The surface this binder covers is a stretch of β-strands and the loops beside them, where exposed hydrophobic side chains lie next to a strand whose backbone is open to hydrogen bonding. It belongs to a carboxypeptidase-like regulatory domain-containing protein from Cyclobacteriaceae, and the sequence may be just one domain of that protein. The binder is a 125-residue nanobody, numbered straight along its chain.

Target: MEIKGKVLAKEGAPIEGATVMVVDGPGSWSDMAAITSKTGEFSLDVNEAGVFKVSVFFNNQSKNYSLEPSSKNQEIVFK

Starting binder: QVQLVESGGGVVQPGRSLRLSCAASGSISNIDIVGWYRQAPGKQRELVASINLEYGTTNYADSVKGRFTISRDNSKNTMYLQMNSLKPEDTAVYYCYALKTLGIIGGTRELKAYWGQGTQVTVSS

Co-folded model of the target and the binder:
Amino acid sequence: MEIKGKVLAKEGAPIEGATVMVVDGPGSWSDMAAITSKTGEFSLDVNEAGVFKVSVFFNNQSKNYSLEPSSKNQEIVFK
Amino acid sequence: QVQLVESGGGVVQPGRSLRLSCAASGSISNIDIVGWYRQAPGKQRELVASINLEYGTTNYADSVKGRFTISRDNSKNTMYLQMNSLKPEDTAVYYCYALKTLGIIGGTRELKAYWGQGTQVTVSS
Repeated sequence: MEIKGKVLAKEGAPIEGATVMVVDGPGSWSDMAAITSKTGEFSLDVNEAGVFKVSVFFNNQSKNYSLEPSSKNQEIVFK
Repeated sequence: QVQLVESGGGVVQPGRSLRLSCAASGSISNIDIVGWYRQAPGKQRELVASINLEYGTTNYADSVKGRFTISRDNSKNTMYLQMNSLKPEDTAVYYCYALKTLGIIGGTRELKAYWGQGTQVTVSS
């Protein structure tokens, strides 16, 4: 199962080099993190369905999001 | 493969200081990011501070900027969180963490997080 998508700035530009980190989840959630690519993309390999808390941090800012595994790319607007 | 041990938590009055320590051991090569998260009762775990070890840059939550300082002693594989001017809202379990690169898959860098067991900080009059 994957949580995958893009991290975008508020104007829509992709954010490269952001840290995307699982910080909470159901049961035996995996300790996975990613650094976003040049196109803002990330993928987190997770072991279980359910709601994961994902911390995104970049340039001295951080914010938490609730995400679930999906076949669709998910967009995170980081402001 | 990476073991993290926190220490330095406790109960203090508002306005006082604490220094947390996080000692790392095991397979500690290729660690890219280290830092601290905290979790207050009924709240999500939130970033407090981090160090990007490749560039030496630090990140702080807005709520702790100017009061908390993260630092590292490379000779001891230990990082610290100096917490000054503590407030009741700083009450939480504080976790140190380390991110170790596993590889690059599909153009993205994949990392594994290692967490300490947590240390309780309570700020109460």

Nothing here is measured in a lab: the structures are computed, and so is the call on every effect.

At the start, the binder's CDR3 runs alongside the target strand, with R109, L111 and A113 making backbone hydrogen bonds to target I35, A33 and D31, respectively. Binder Y37, Y97, L99 and W115 gather around target M21, while binder L47 rests on target F57 and CDR2 meets the loop at target N60. Each round makes a pair of swaps in the baseline, the best binder so far.

Round 1 swaps T to I at position 108 and E to M at position 110, both in CDR3. The variant is predicted to bind the target far better. T108 lies against target E41, and I108 keeps that contact while also reaching target F42. Position 110 moves from target M32 to target S43. More nonpolar surface against this neighboring strand plausibly helps, as may shedding a negative charge near target E41, though neither swap can be credited alone. Both enter the baseline.

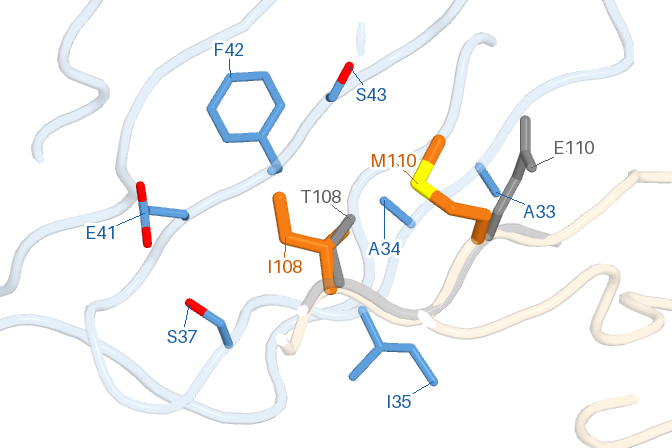
T to I at 108 and E to M at 110 near target I35, E41, F42 and S43, with old side chains gray, new ones orange and target residues blue. The close-ups each come from a single predicted structure, whose polar contacts are dashed; the description keeps to bonds found in a majority of the models.

Round 2 swaps R to T at position 109 and K to R at position 112. For the modelled complex, this is an affinity-neutral change. T109 keeps the arginine's backbone hydrogen bond and packing with target I35, and R112 rests against target D31 as the lysine does. Position 109 seems to work largely through its backbone, which a strand-friendly threonine can supply. The baseline stays.

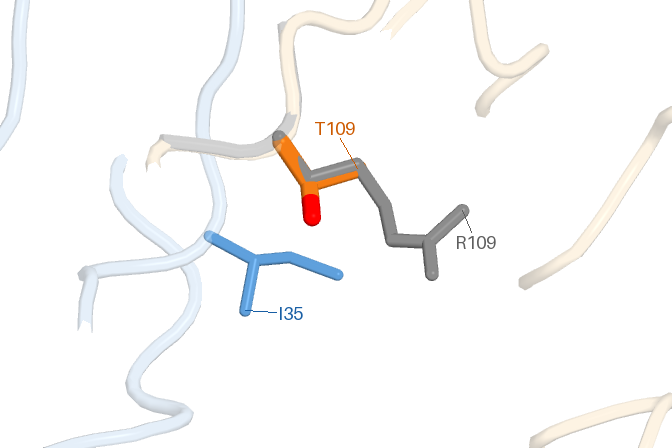
R to T at 109, beside target I35.

Round 3 swaps N to D at position 59, in CDR2, and I to K at position 108. From what the model says, the pair likely weakens binding severely. In the baseline, binder N59 touches target F57 and N60, and I108 covers target E41 and F42. The variant cannot be placed reliably, so its contacts are unknown. Both swaps put charge where a neutral residue meets an aromatic ring, which may be the cost. Neither is kept.

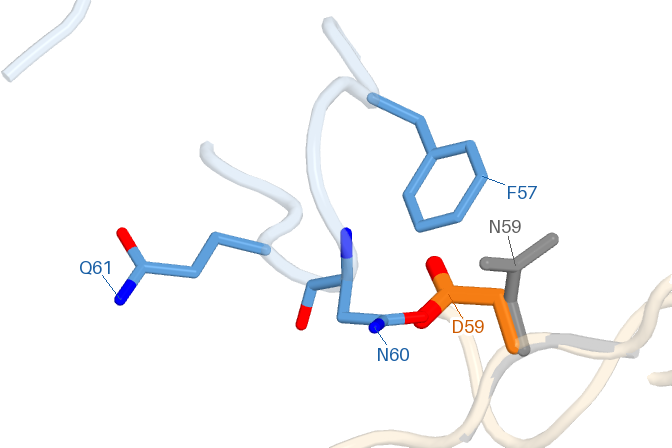
N to D at 59, overlaid on the baseline pose, with target F57, N60 and Q61.

Round 4 looks at L to V at position 99 and G to R at position 106, both in CDR3. Predicted call: greatly reduces binding. L99 sits against target M21 and A33, while G106 only grazes target S37. No dependable pose emerges for the variant. Valine may be too short to fill the leucine's space, but the arginine could also contribute. The baseline holds.

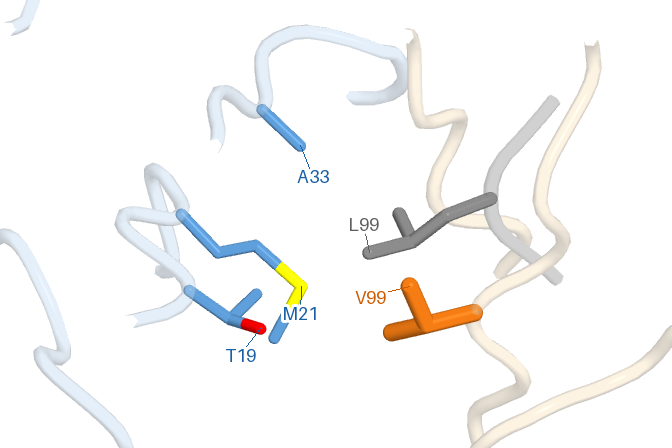
L to V at 99, with target T19, M21 and A33.

Round 5 swaps L to F at position 99 and L to N at position 102. With these present, predicted binding appears sharply diminished. F99 still meets target M21 and A33, while N102 gives up a faint touch on target M32. The binder shifts: its I33 reaches target I35 and its W115 reaches target S30, but its Y37 loses target V23 and S55, hydrogen bond included. The larger ring may be levering the framework away. The pair is dropped.

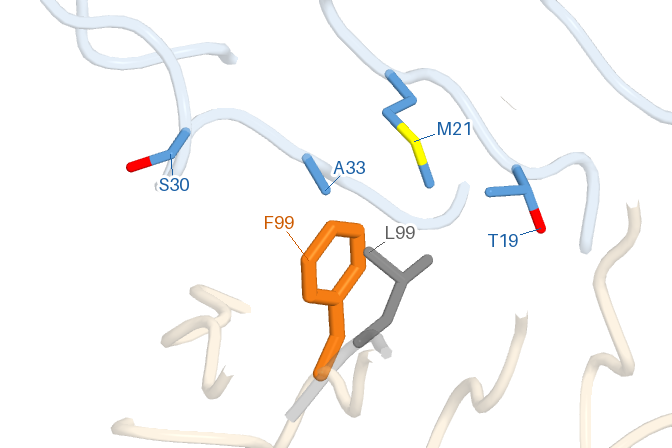
L to F at 99, with target T19, M21, S30 and A33.

Round 6 swaps L to Y at position 102 and M to L at position 110. The binder bearing them is expected to stick about as well as the baseline. Y102 turns a glancing contact with target M32 into real packing, whereas L110 only skims target A33 and S43, losing the methionine's firmer contact with the latter. The effects may cancel, or both may be small. Neither is carried forward.

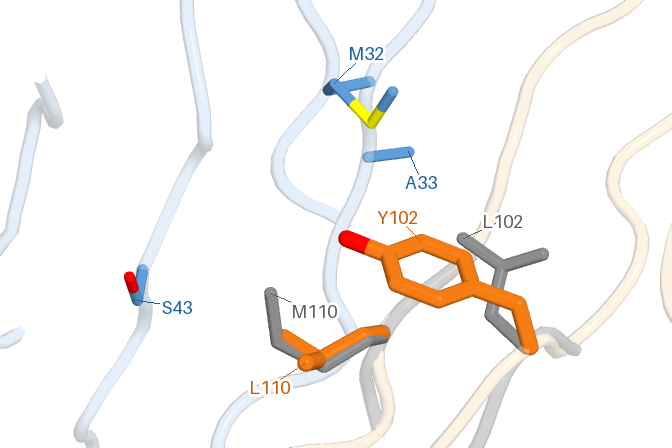
M to L at 110 and L to Y at 102, with target M32, A33 and S43.

Round 7 swaps R to Y at position 109 and L to K at position 111. This variant is predicted to bind far worse. Both original residues pair with the target backbone, and the L111 side chain also lies across target A33, A34 and I35. The variant has no trustworthy placement. A charged lysine on that nonpolar patch is a likely problem, though the tyrosine is not cleared. The baseline stays.

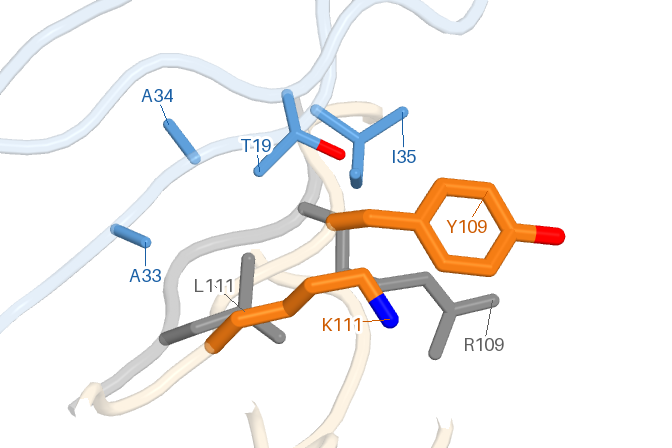
L to K at 111 and R to Y at 109, with target T19, A33, A34 and I35.

Round 8 swaps L to D at position 99 and R to F at position 109. For the computed complex, this is a strongly affinity-reducing change. The model finds no convincing pose to compare with the baseline's contacts at target M21, A33 and I35. Burying aspartate against methionine and alanine would strip water from a charge without offering it a partner, which could mask any effect of F109. Both are discarded.

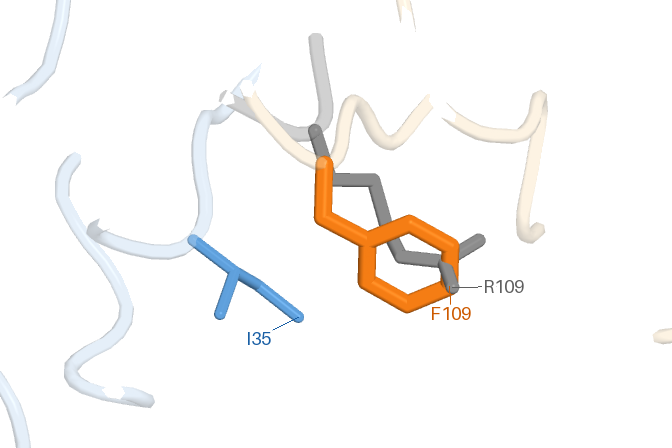
R to F at 109, beside target I35.

Round 9 swaps N to D at position 59 and G to R at position 107, in CDR3. By the model's account, binding likely falls a long way. D59 no longer packs on target F57, but it touches target N60 and hydrogen-bonds to its backbone. R107 brushes target S37, just as the glycine does. These modest differences do not explain so large a drop, although aspartate at 59 has now appeared in two poor variants. The baseline is unchanged.

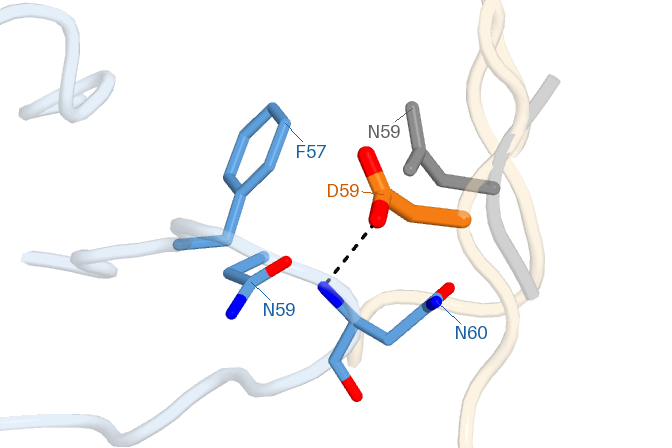
N to D at binder position 59, with the target's F57, N59 and N60.

Round 10 looks at Y to W at position 97, in CDR3, and L to G at position 111. Predicted call: much weaker binding. Y97 normally leans on target M21, and L111 covers target A33 through I35. The variant's position on the target is uncertain. Glycine removes the leucine's packing surface and makes a paired strand more flexible, while tryptophan may crowd target M21. Neither is adopted.

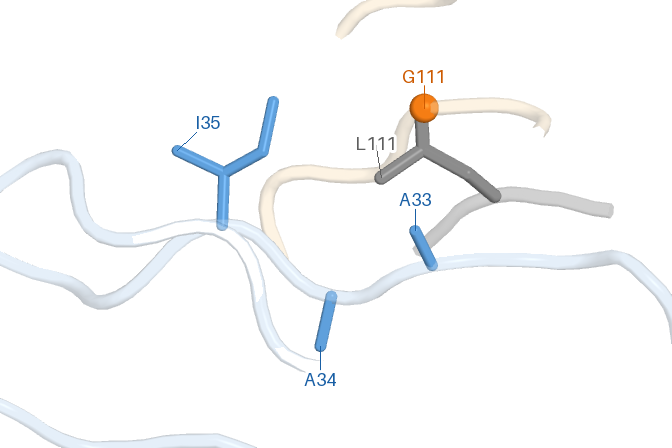
L to G at 111, with target A33, A34 and I35.

Round 11 swaps L to F at position 99 and G to H at position 106. In their presence, modelled binding appears greatly diminished. F99 retains target M21 and A33, and H106 stays at the fringe of target S37. Yet binder Y37 again loses its hydrogen bond and packing with target S55, and binder R45 loses its backbone bond to target N64. The same Y37 loss with a different companion swap suggests that phenylalanine is too bulky here. The baseline holds.

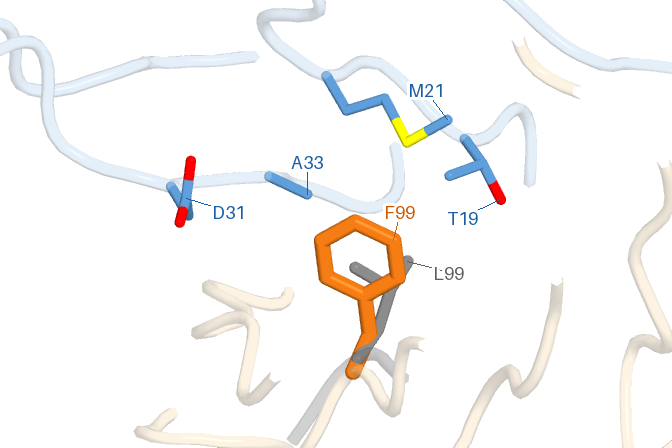
L to F at 99, with target T19, M21, D31 and A33.

Round 12 swaps Y to T at position 55, in CDR2, and K to R at position 112. The binder bearing them is predicted to stick better than the baseline. Neither residue at 55 contacts the target consistently, and R112 touches target D31 more lightly than the lysine does, so the contacts do not account for the gain. R112 brought no net benefit in round 2, hinting at an indirect effect of T55, but neither round isolates it. Both swaps join the baseline.

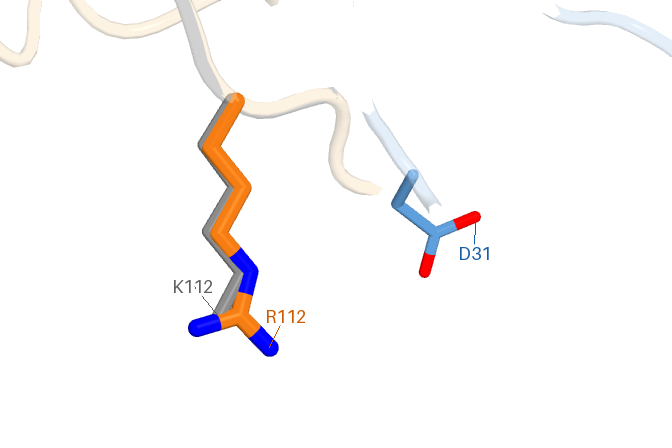
K to R at 112, beside target D31.

Round 13 swaps Y to W at position 97 and L to I at position 111. The variant is expected to bind much worse. W97 touches target F57 as well as M21, but I111 keeps only target I35 and loses the backbone bond to target A33. Binder R109 also loses its backbone bond, and binder I108 leaves target E41 and F42. New contacts from binder R45 and N59 evidently do not compensate. Either the larger ring or isoleucine's earlier branch could be peeling CDR3 away. Both are dropped.

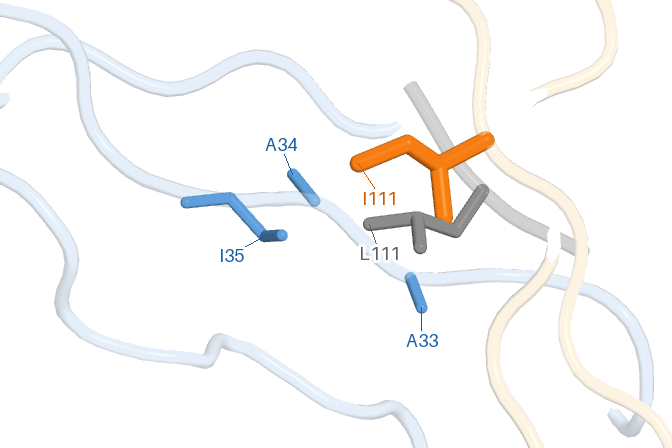
L to I at 111, with target A33, A34 and I35.

Round 14 swaps Y to R at position 97 and R back to K at position 112. In the modelled complex, this change reduces affinity heavily. R97 still meets target M21, and K112, like the arginine, hardly touches target D31. Binder N59 gains target F57, but binder Y37 comes away from target V23 and S55. Earlier baselines accommodate K112, so a charge in the hydrophobic cluster at 97 is the likelier cause. The baseline stays.

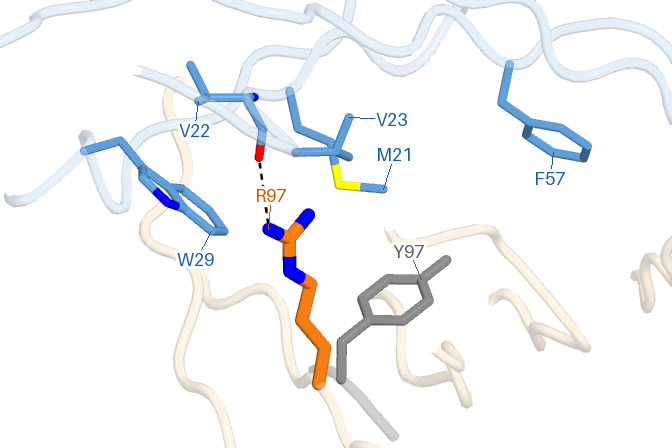
Y to R at 97, with target M21, V22, V23, W29 and F57.

Round 15 swaps N to T at position 59 and G to Y at position 106. From what the model says, this likely leaves binding about the same. T59 remains against target N60, trading the hydrogen bond to its backbone for packing on target F57. Y106 makes only the same marginal contact with target S37 as glycine. Position 106 can evidently hold a large side chain, so size alone there is unlikely to explain rounds 4 and 11. The pair is not kept.

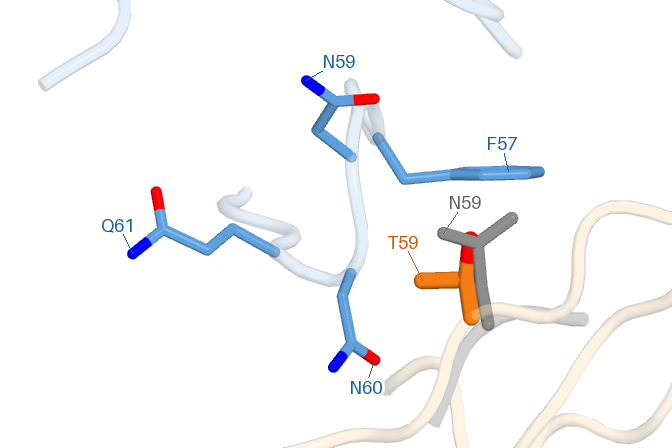
N to T at binder position 59, with the target's F57, N59, N60 and Q61.

Round 16 looks at T to A at position 58, in CDR2, and G to K at position 107. Predicted call: a large loss of binding. Old and new residues alike only graze the target, at N60 and S37 respectively. Binder N59 and Y60, however, both lose their hydrogen bonds to target N60, while binder N59 gains target F57 and binder L102 gains target M32. T58 may support the local shape, and G107 may allow a turn that lysine and arginine resist. The baseline holds.

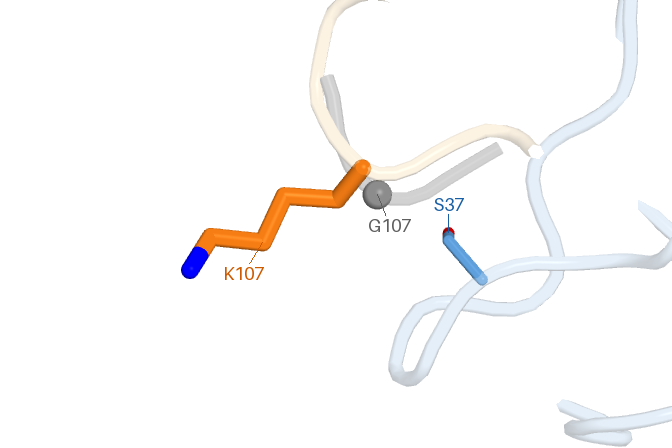
G to K at 107, beside target S37.

Round 17 swaps L to Q at position 111 and A to S at position 113. With these in place, computed binding appears far weaker. Both backbone bonds survive, but Q111 loses target A34, and S113 exchanges packing on target D31 for another hydrogen bond to its backbone. Binder M110 leaves target S43, and binder N59 loses its bond to target N60. Fresh packing on target W29 and F57 does not offset this. Strand pairing seems insufficient without well-fitted nonpolar side chains. Neither swap is kept.

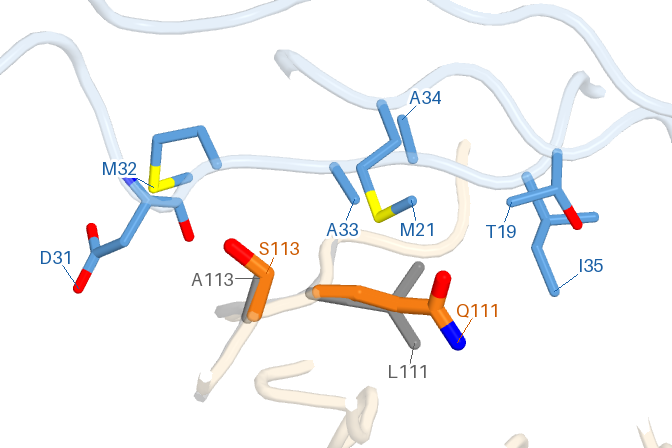
L to Q at 111 and A to S at 113, with target T19, M21 and D31 through I35.

The best design overall is the round 12 baseline, carrying T55, I108, M110 and R112. It is predicted to bind far better than the starting nanobody, and its interface is modelled with confidence.

Final binder: QVQLVESGGGVVQPGRSLRLSCAASGSISNIDIVGWYRQAPGKQRELVASINLETGTTNYADSVKGRFTISRDNSKNTMYLQMNSLKPEDTAVYYCYALKTLGIIGGIRMLRAYWGQGTQVTVSS

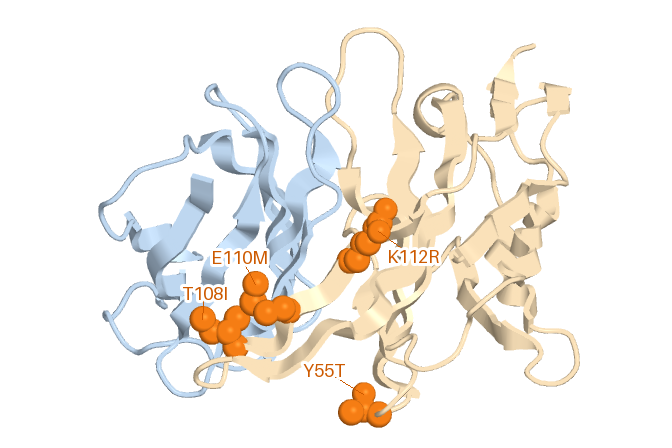
The whole final complex, with the target pale blue, the binder pale orange and the side chains that differ from the start as orange spheres.

The predictions favor a binder whose CDR3 pairs with target I35, A33 and D31 through the backbone at positions 109, 111 and 113. They favor leucine at 111 across target A33 through I35, and leucine at 99 and tyrosine at 97 against target M21. Every variant altering one of these three fares far worse, whether the replacement is smaller, larger, differently branched or charged, though each comes with a second swap. Beside the strand, the largest gain comes with nonpolar residues at 108 and 110, facing target E41, F42 and S43.

The framework supplies the rest: Y37 and W115 on target M21 and V23, L47 on target F57, and hydrogen bonds from Y37 to target S55, from Q44 and R45 to target N64, and from Y60 to target N60. These binder residues are never swapped, but several poor variants loosen their hold. Position 59 appears to suit a small, neutral polar residue, and there is some latitude at 102, 106, 109 and 112. The predictions argue against charge on the hydrophobic patch, aspartate at 59, a long basic residue in place of G107, and any added bulk that gains a local contact while displacing Y37 or the paired strand.